Designing a minibinder against an LLM class flavin-dependent oxidoreductase

The target is an LLM class flavin-dependent oxidoreductase from Pseudomonadota, and the sequence used here may be just one domain of it. The site combines a β-strand with neighboring helices and loops, including the C-terminal tail.

Target sequence: MLSRTQPRPDDAPDAALWDIQDPIVDAYLAALPAGCVPRIMGSRSVFVADSRAEAHALAEAGIRRSGLVKEPDGAQTLEMLIRRMDLHVGTPDDVIRSLRADRTLARVTDIACQVHPMDPPHAQTLRSIELIAREVAPALGLR

Starting binder, 80 residues: QKKKKKKEKLKKKVKELFEKFREMLKKNSDLKVFIKFIKEIAKVVPKIDDVIVELRFRKPGGKISLIVDFNGDDEIELEQ

A model of the two together, with the target as the first chain:
Amino acid sequence: MLSRTQPRPDDAPDAALWDIQDPIVDAYLAALPAGCVPRIMGSRSVFVADSRAEAHALAEAGIRRSGLVKEPDGAQTLEMLIRRMDLHVGTPDDVIRSLRADRTLARVTDIACQVHPMDPPHAQTLRSIELIAREVAPALGLR
Amino acid sequence: QKKKKKKEKLKKKVKELFEKFREMLKKNSDLKVFIKFIKEIAKVVPKIDDVIVELRFRKPGGKISLIVDFNGDDEIELEQ
């Protein structure tokens, strides 16, 4: 399984997740015996809300609870943190766009959406699950 | 030990609900029904350490599965 986030090397801290994962997929496919059907699962953190403001507020609250935000001067905007933590957060359109931009995700055979990243409230988690199944997955050709 | 016993109790409850939902899905595999079952499972699963809830999709246009993963012990799957 390809992890939903991975540490970056010290000399490339801004590398995209696909820069880490594409070589792993390449090695797997190169080692796959002839006639075997590939099975590649990509895990992603996904949270969808009816508005971007709501999705971002919930992501921010979750990030604050985790203690990962220690930057005192605003050098780390919420959008930078979402990107660095490999989160797919927003409206259905936002999440469709960010998942489509993920180069490794186009190569996987299965997508696993972790649906409660940063432990959002229960009601919003249920709504996110519905939006993923009804709107995000069909737009990506998954339903 | 208390954590492990609570985890096993939750696993048993999830398995019982999944067996019920599998029987109902055999008769009606509509997406609306499957989403209702997802919502019921999400109400039961507490946010305890080492339990993850996922939606899995197989490409192309494949089946949807609801996964409750007990973080390396085993995972329980409900497939549409």

The binder's first strand pairs with the target's strand through backbone hydrogen bonds to target Ile111, Cys113 and Val115. Its second helix lies against the target helix that carries Leu126, Ile129, Glu130 and Arg134. All structures and effects on binding described here are computed predictions, not measurements. Each mutant makes one swap in the running best, which at first is the starting binder.

1. The first mutant has lysine in place of Arg58, a binder strand residue that forms a salt bridge with target Asp110 while lying against the like-charged target Arg39. The predicted effect is neutral, and the swap is not kept. The lysine only grazes target Thr109 and Asp110. Giving up an attraction and a repulsion together may leave the balance unchanged.

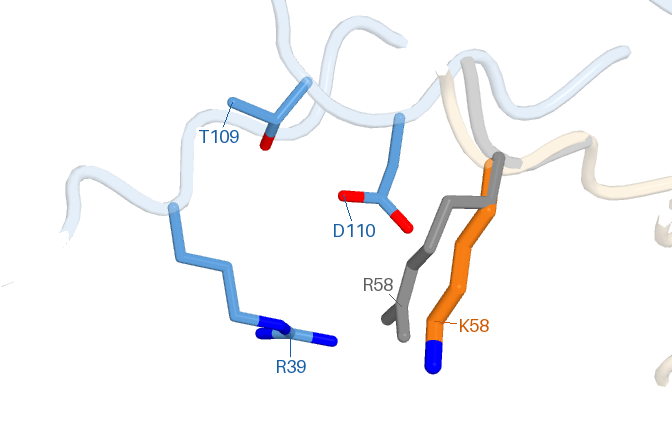
Lysine in place of Arg58 near target Arg39, Thr109 and Asp110, with the old side chain in gray, the new one in orange and target residues in blue. Throughout, dashed lines are the polar contacts of just the one model drawn; the description keeps to bonds found in a majority of the models.

2. Glutamate goes in place of Lys39 on the binder's second helix, where the lysine touches target Leu126 and forms a salt bridge with Glu130. The calculation has no clear preference, so lysine stays. The glutamate sits near the like charge of target Glu130, and binder Val53 loses its hydrogen bonds to the target, while binder Glu54 gains one to target Gln114. The original salt bridge appears dispensable.

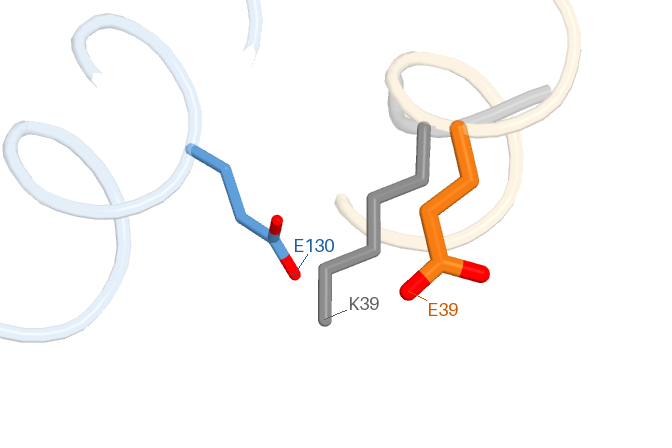
Glutamate in place of Lys39 beside target Glu130, with the old binder laid onto the new pose.

3. This mutant carries aspartate in place of Phe57. On the binder strand, the phenylalanine makes a backbone hydrogen bond with target Ile111 and sets its ring among Cys113, Ile132, Ala137 and Leu142. The swap is disfavored by the calculation and dropped. The mutant cannot be placed reliably on the target, so its contacts are unknown. A small, charged side chain is probably a poor substitute for a ring in such nonpolar surroundings.

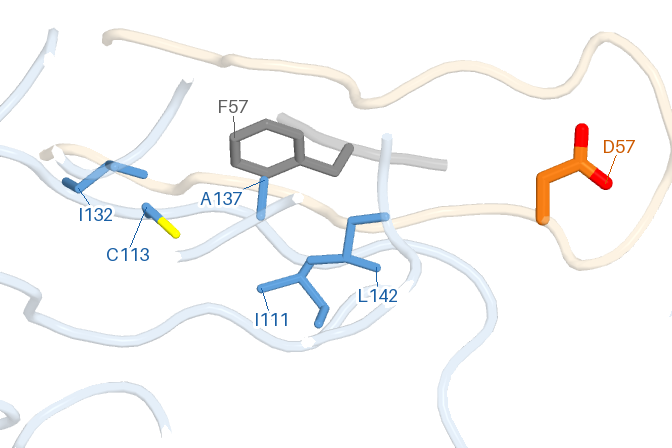
Aspartate in place of Phe57, laid onto the earlier design's pose, with target Ile111, Cys113, Ile132, Ala137 and Leu142.

4. Next comes glutamate in place of Leu55, a strand residue that pairs with the backbone of target Cys113 and rests against Val115, Ile129 and Ile132. Predicted binding is about the same, and leucine remains. Glutamate keeps that backbone bond and reaches both isoleucines, although it and binder Val53 lose contact with target Val115. Its methylene groups may stand in for part of the leucine.

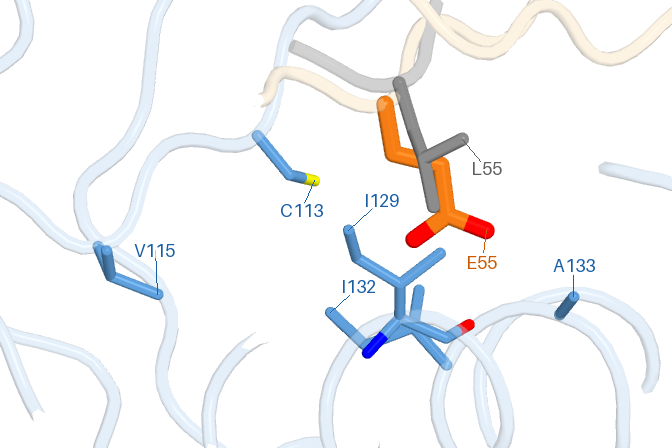
Glutamate in place of Leu55 among target Cys113, Val115, Ile129 and Ile132.

5. In the loop after the binder strand, tryptophan is put in place of Gly62, which only brushes target Leu142 and Arg143. The calculation is indifferent, leaving the running best as it is. The tryptophan lies against target Thr109, Asp110, Ile111 and Leu142, but binder Lys59 loses its hold on target Leu105, Val108 and Ile111. The large ring seems to trade one set of contacts for another.

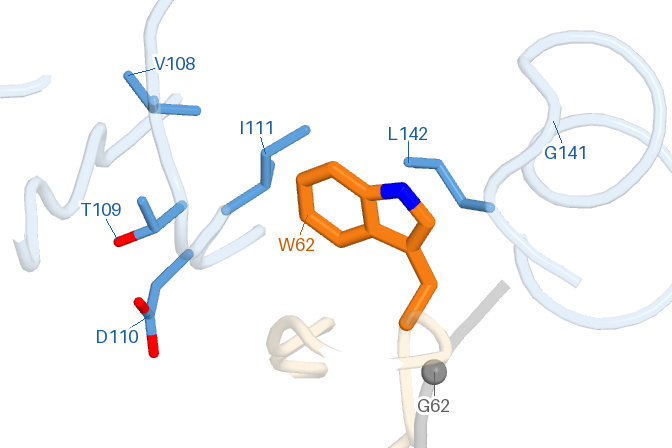
Tryptophan in place of Gly62, with target Thr109, Asp110, Ile111 and Leu142.

6. The same loop now takes leucine in place of Lys59. The lysine hydrogen-bonds to the backbone of target Leu105, pairs its own backbone with Thr109, and touches Val108, Ile111 and Leu142. No real change is predicted, and the swap is set aside. Leucine retains only the contacts with target Thr109 and Leu142, backbone bond included, which suggests that the lysine's longer reach adds little.

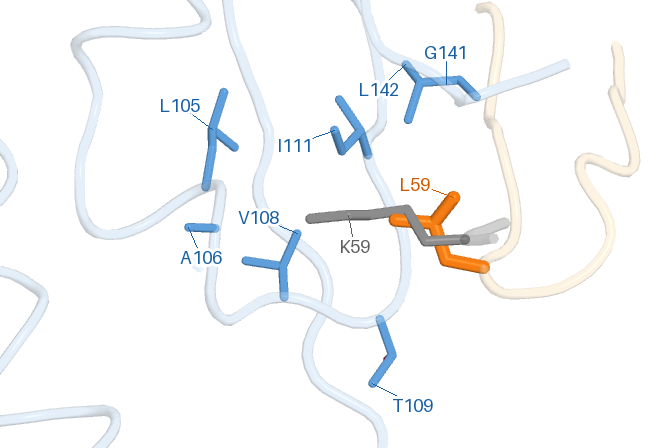
Leucine in place of Lys59, with target Leu105, Val108, Thr109, Ile111 and Leu142.

7. On the second helix, aspartate goes in place of Lys32, which has only marginal contact with target Arg134. The predicted effect is positive, and this mutant becomes the running best. Asp32 forms a salt bridge with that arginine, and binder Gly62 gains a backbone hydrogen bond with target Leu142. The likely reason is that a positive group on the target now faces a complementary charge.

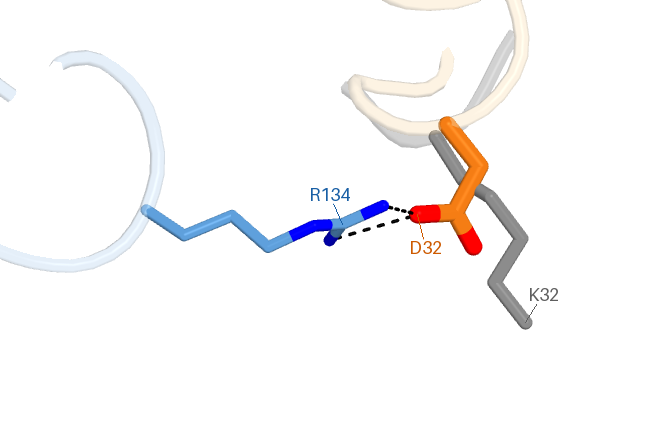
Aspartate in place of Lys32 beside target Arg134.

8. With Asp32 carried forward, glutamate is tried in place of Lys43, a helix residue that leans on target His122. The mutant comes out level with the running best in the calculation and is not kept. The glutamate scarcely reaches target His122 and Leu126, while binder Ala42 comes into contact with that leucine, perhaps making up the difference.

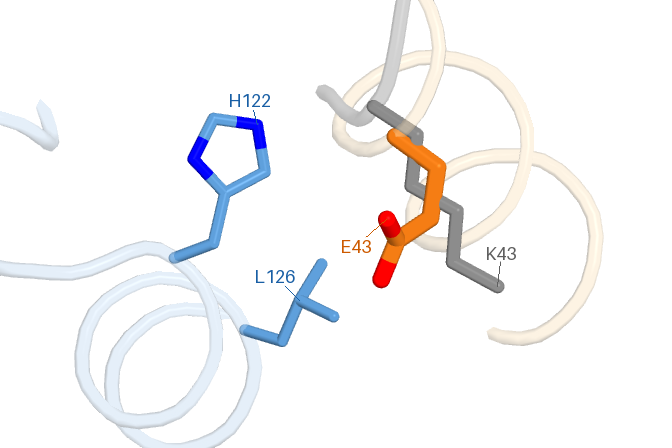
Glutamate in place of Lys43 near target His122 and Leu126.

9. Arginine in place of Lys43 preserves the positive charge of the residue lying against target His122. Here the predicted effect is negligible, and lysine stays. Arginine makes only glancing contact with target His122 and Leu126. Since both charges fare alike, the target seems to have little preference at this position.

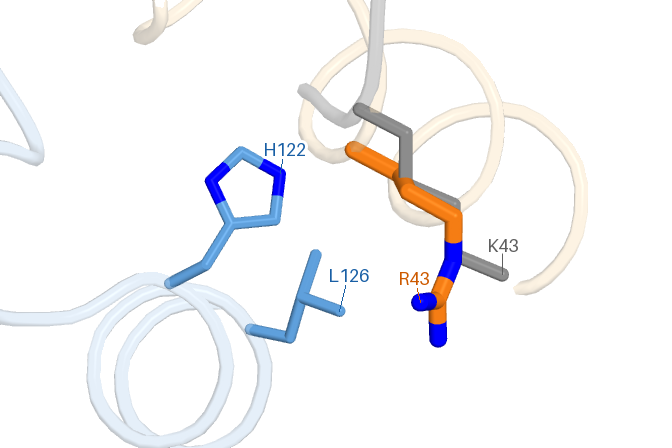
Arginine in place of Lys43 near target His122 and Leu126.

10. This mutant has glutamate in place of Gly61, a loop residue whose backbone hydrogen-bonds with that of target Gly141. It is neither favored nor disfavored by the calculation, so glycine is retained. The glutamate just skims target Leu142, and the loop's backbone bonds to target Gly141 and Leu142 disappear. Gains elsewhere may compensate: binder Ala42 hydrogen-bonds to target His122, and binder Leu55 meets target Ile129.

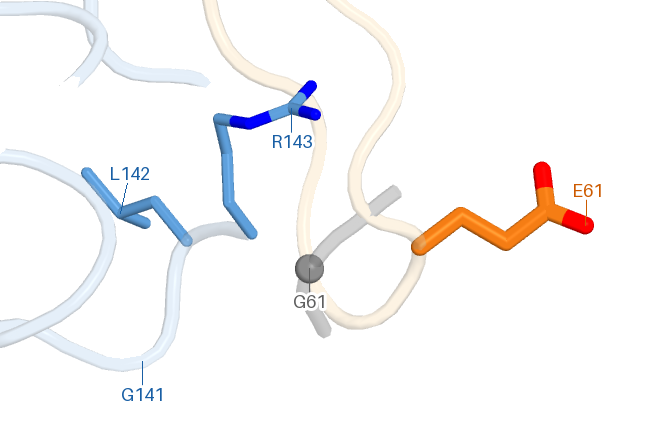
Glutamate in place of Gly61, with target Gly141, Leu142 and Arg143.

11. Serine in place of Arg58 shortens the strand side chain that pairs with target Asp110 and sits close to target Arg39. Predicted binding holds steady, and the running best is unchanged. Serine hydrogen-bonds to Asp110, and the backbone of binder Ala42 bonds to target His122. A small polar group apparently serves about as well as the salt bridge with its nearby repulsion.

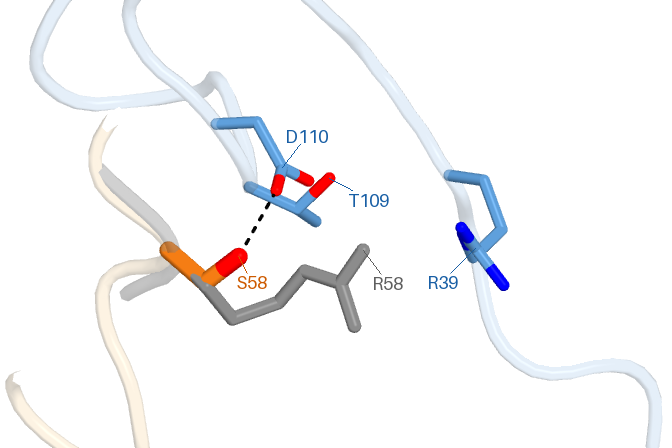
Serine in place of Arg58, with target Arg39, Thr109 and Asp110.

12. Alanine goes in place of Ile38, which projects from the second helix onto target Ile129. The calculation favors the swap, and it joins Asp32 in the running best. Alanine itself hardly reaches Ile129, but binder Leu55 picks up contact with that residue, and binder Ile35 with target Glu130. Removing bulk may let the neighboring side chains settle more closely against the target helix.

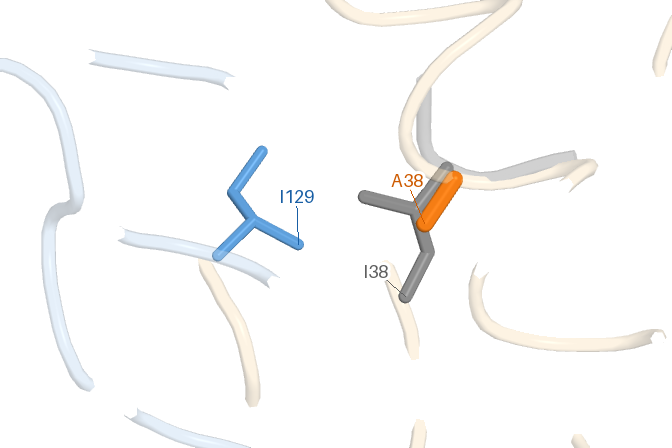
Alanine in place of Ile38 beside target Ile129.

13. Earlier in the same helix, glutamine is put in place of Leu31, which rests against target Arg143. The computed result is a tie, so leucine stays. Glutamine keeps the contact and adds a hydrogen bond to the arginine, which binder Phe57 now touches too. The new bond may be worth little more than the bonds to water that it replaces.

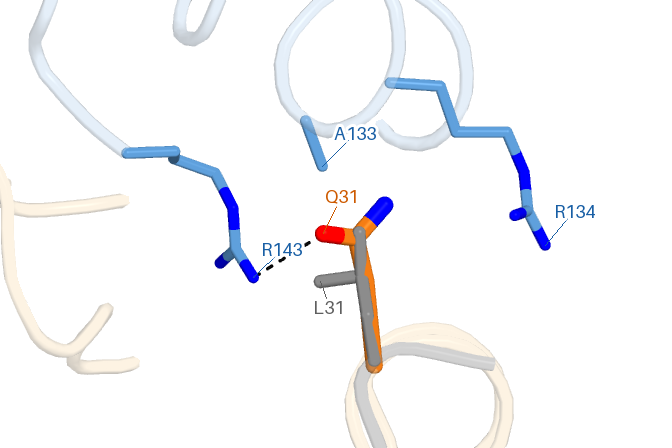
Glutamine in place of Leu31, with target Ala133, Arg134 and Arg143.

14. Valine in place of Leu55 shortens the strand side chain that spans target Val115, Ile129 and Ile132. The predicted effect is negative, and the swap is discarded. Valine holds the backbone bond to target Cys113 and the contact with Val115 but reaches neither isoleucine. The tolerated glutamate reached both, so length may matter more here than nonpolar character alone, although that swap was made in an earlier running best.

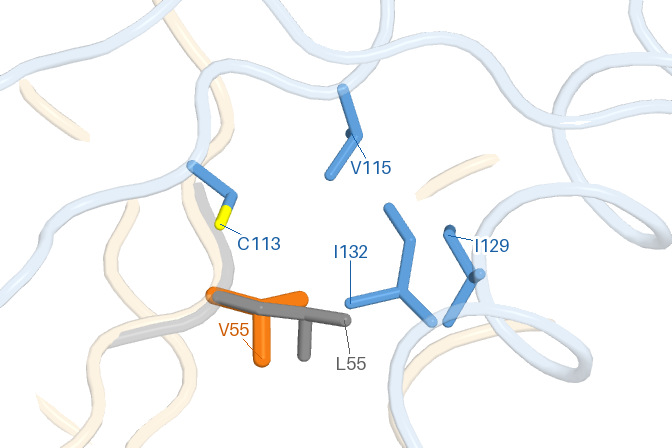
Valine in place of Leu55 among target Cys113, Val115, Ile129 and Ile132.

15. Alanine in place of Leu55 leaves a methyl group where leucine meets target Val115, Ile129 and Ile132. This mutant is strongly disfavored by the calculation, and leucine remains. The backbone bond and a contact with Ile129 survive, but those with Val115 and Ile132 go, and binder Ile35 loses target Ala133 and Arg134. The swap probably leaves a gap that also disturbs the seating of the binder helix.

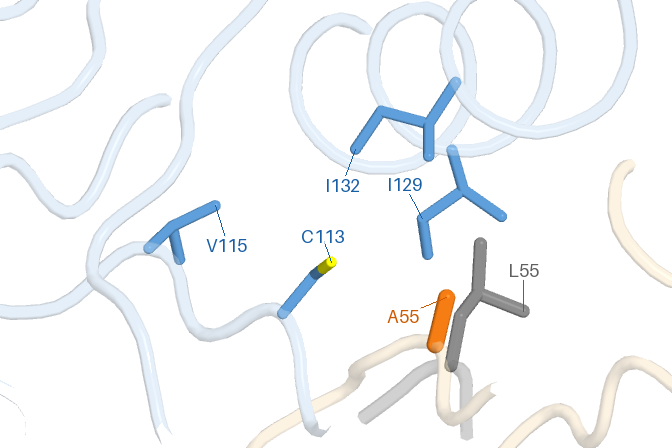
Alanine in place of Leu55 among target Cys113, Val115, Ile129 and Ile132.

16. Toward the end of the second helix, histidine goes in place of Pro46, which is only just within reach of target His122. The swap has a positive predicted effect and is carried forward with Asp32 and Ala38. The new histidine lies against His122, and binder Ile64 gains contact with target Ala133, while binder Lys47 and Ile52 lose target Asp119 and Gln114, respectively. The benefit could come from the added contact, from removing a proline from a helix, or from both.

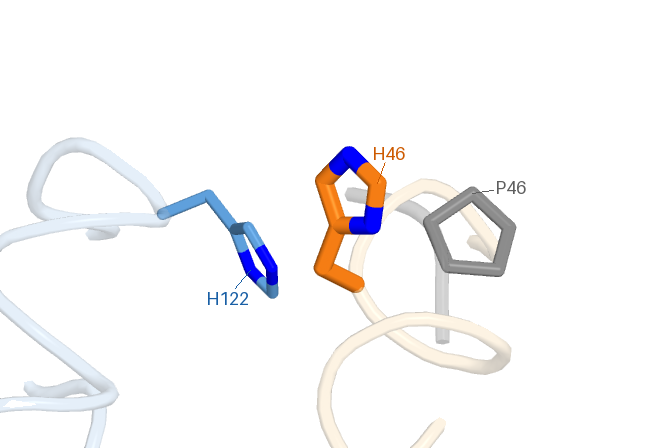
Histidine in place of Pro46 beside target His122.

17. Isoleucine in place of Arg58 puts a branched, nonpolar side chain where arginine forms a salt bridge with target Asp110, near Arg39. The calculation disfavors it, so arginine stays. Isoleucine makes scant contact with target Thr109 and Asp110. Binder Glu54 gains bonds to target Arg4 and Ser43 and takes over the contact with Ala112 from binder Arg56. Lysine and serine also gave up the salt bridge, at no predicted cost, so the likelier problem is a nonpolar group in charged surroundings.

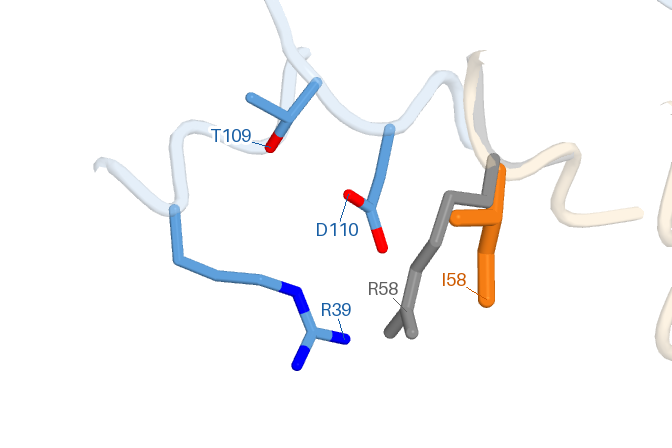
Isoleucine in place of Arg58, with target Arg39, Thr109 and Asp110.

18. Lysine is tried in place of Arg56, a strand residue lying across target Met41 and Ala112. The prediction hardly moves, and the swap is not adopted. Lysine touches only Met41. Binder Glu54 gains a salt bridge with target Arg4, while binder Gly61 loses its backbone bond to target Gly141, among other shifts that plausibly cancel out.

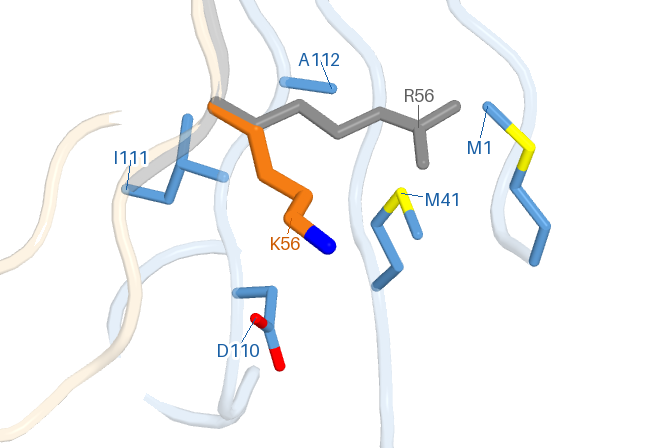
Lysine in place of Arg56, with target Met41, Asp110 and Ala112.

19. Arginine in place of Glu54 reverses the charge of a strand residue that touches target Cys113 and Gln114. The predicted effect is neutral, and glutamate is retained. Arginine keeps those contacts and extends to target Met1 and Ala112, while binder Ile64 loses target Ala133. The position seems to accept either charge, and the added contacts bring no evident predicted benefit.

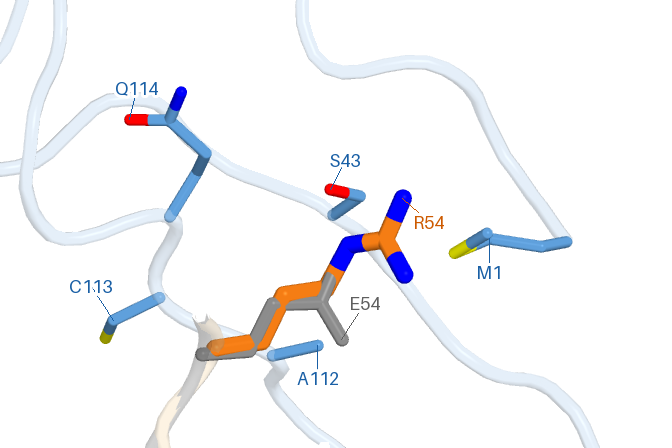
Arginine in place of Glu54, with target Met1, Ala112, Cys113 and Gln114.

The best design overall is mutant 16, which has aspartate in place of Lys32, alanine in place of Ile38 and histidine in place of Pro46. The calculation strongly favors it over the starting binder, and its interface is predicted with confidence.

Final binder: QKKKKKKEKLKKKVKELFEKFREMLKKNSDLDVFIKFAKEIAKVVHKIDDVIVELRFRKPGGKISLIVDFNGDDEIELEQ

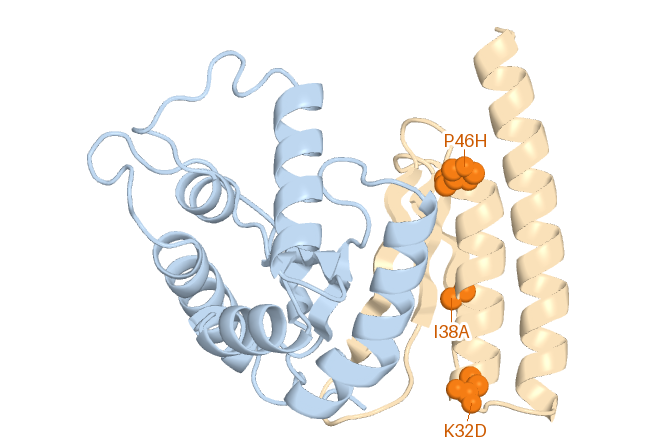
The whole final complex, with the target in pale blue, the binder in pale orange and the side chains that differ from the start as orange spheres.

The predictions favor a binder that pairs a strand with target residues 111 to 115 and fills the adjoining nonpolar surface with large side chains. Binder positions 55 and 57 appear to carry this core. Position 55 is best served by a side chain long enough to reach target Ile132, such as leucine. Position 57 suits phenylalanine, set among target Cys113, Ile132, Ala137 and Leu142, though aspartate is the only alternative tested.

Along the binder's second helix, the predictions favor an acidic residue at position 32 opposite target Arg134, a small one at position 38 beside target Ile129, and histidine over proline at position 46 against target His122. On the strand, position 58 accepts arginine, lysine or serine near target Asp110, which points to a preference for a polar side chain. Binder positions 31, 39, 43, 54, 56, 59, 61 and 62 tolerate the swaps tried, and an extra contact or hydrogen bond there does not by itself improve predicted binding. The changes to avoid, according to the calculation, are a shorter side chain at position 55, a small charged one at position 57 and a branched nonpolar one at position 58.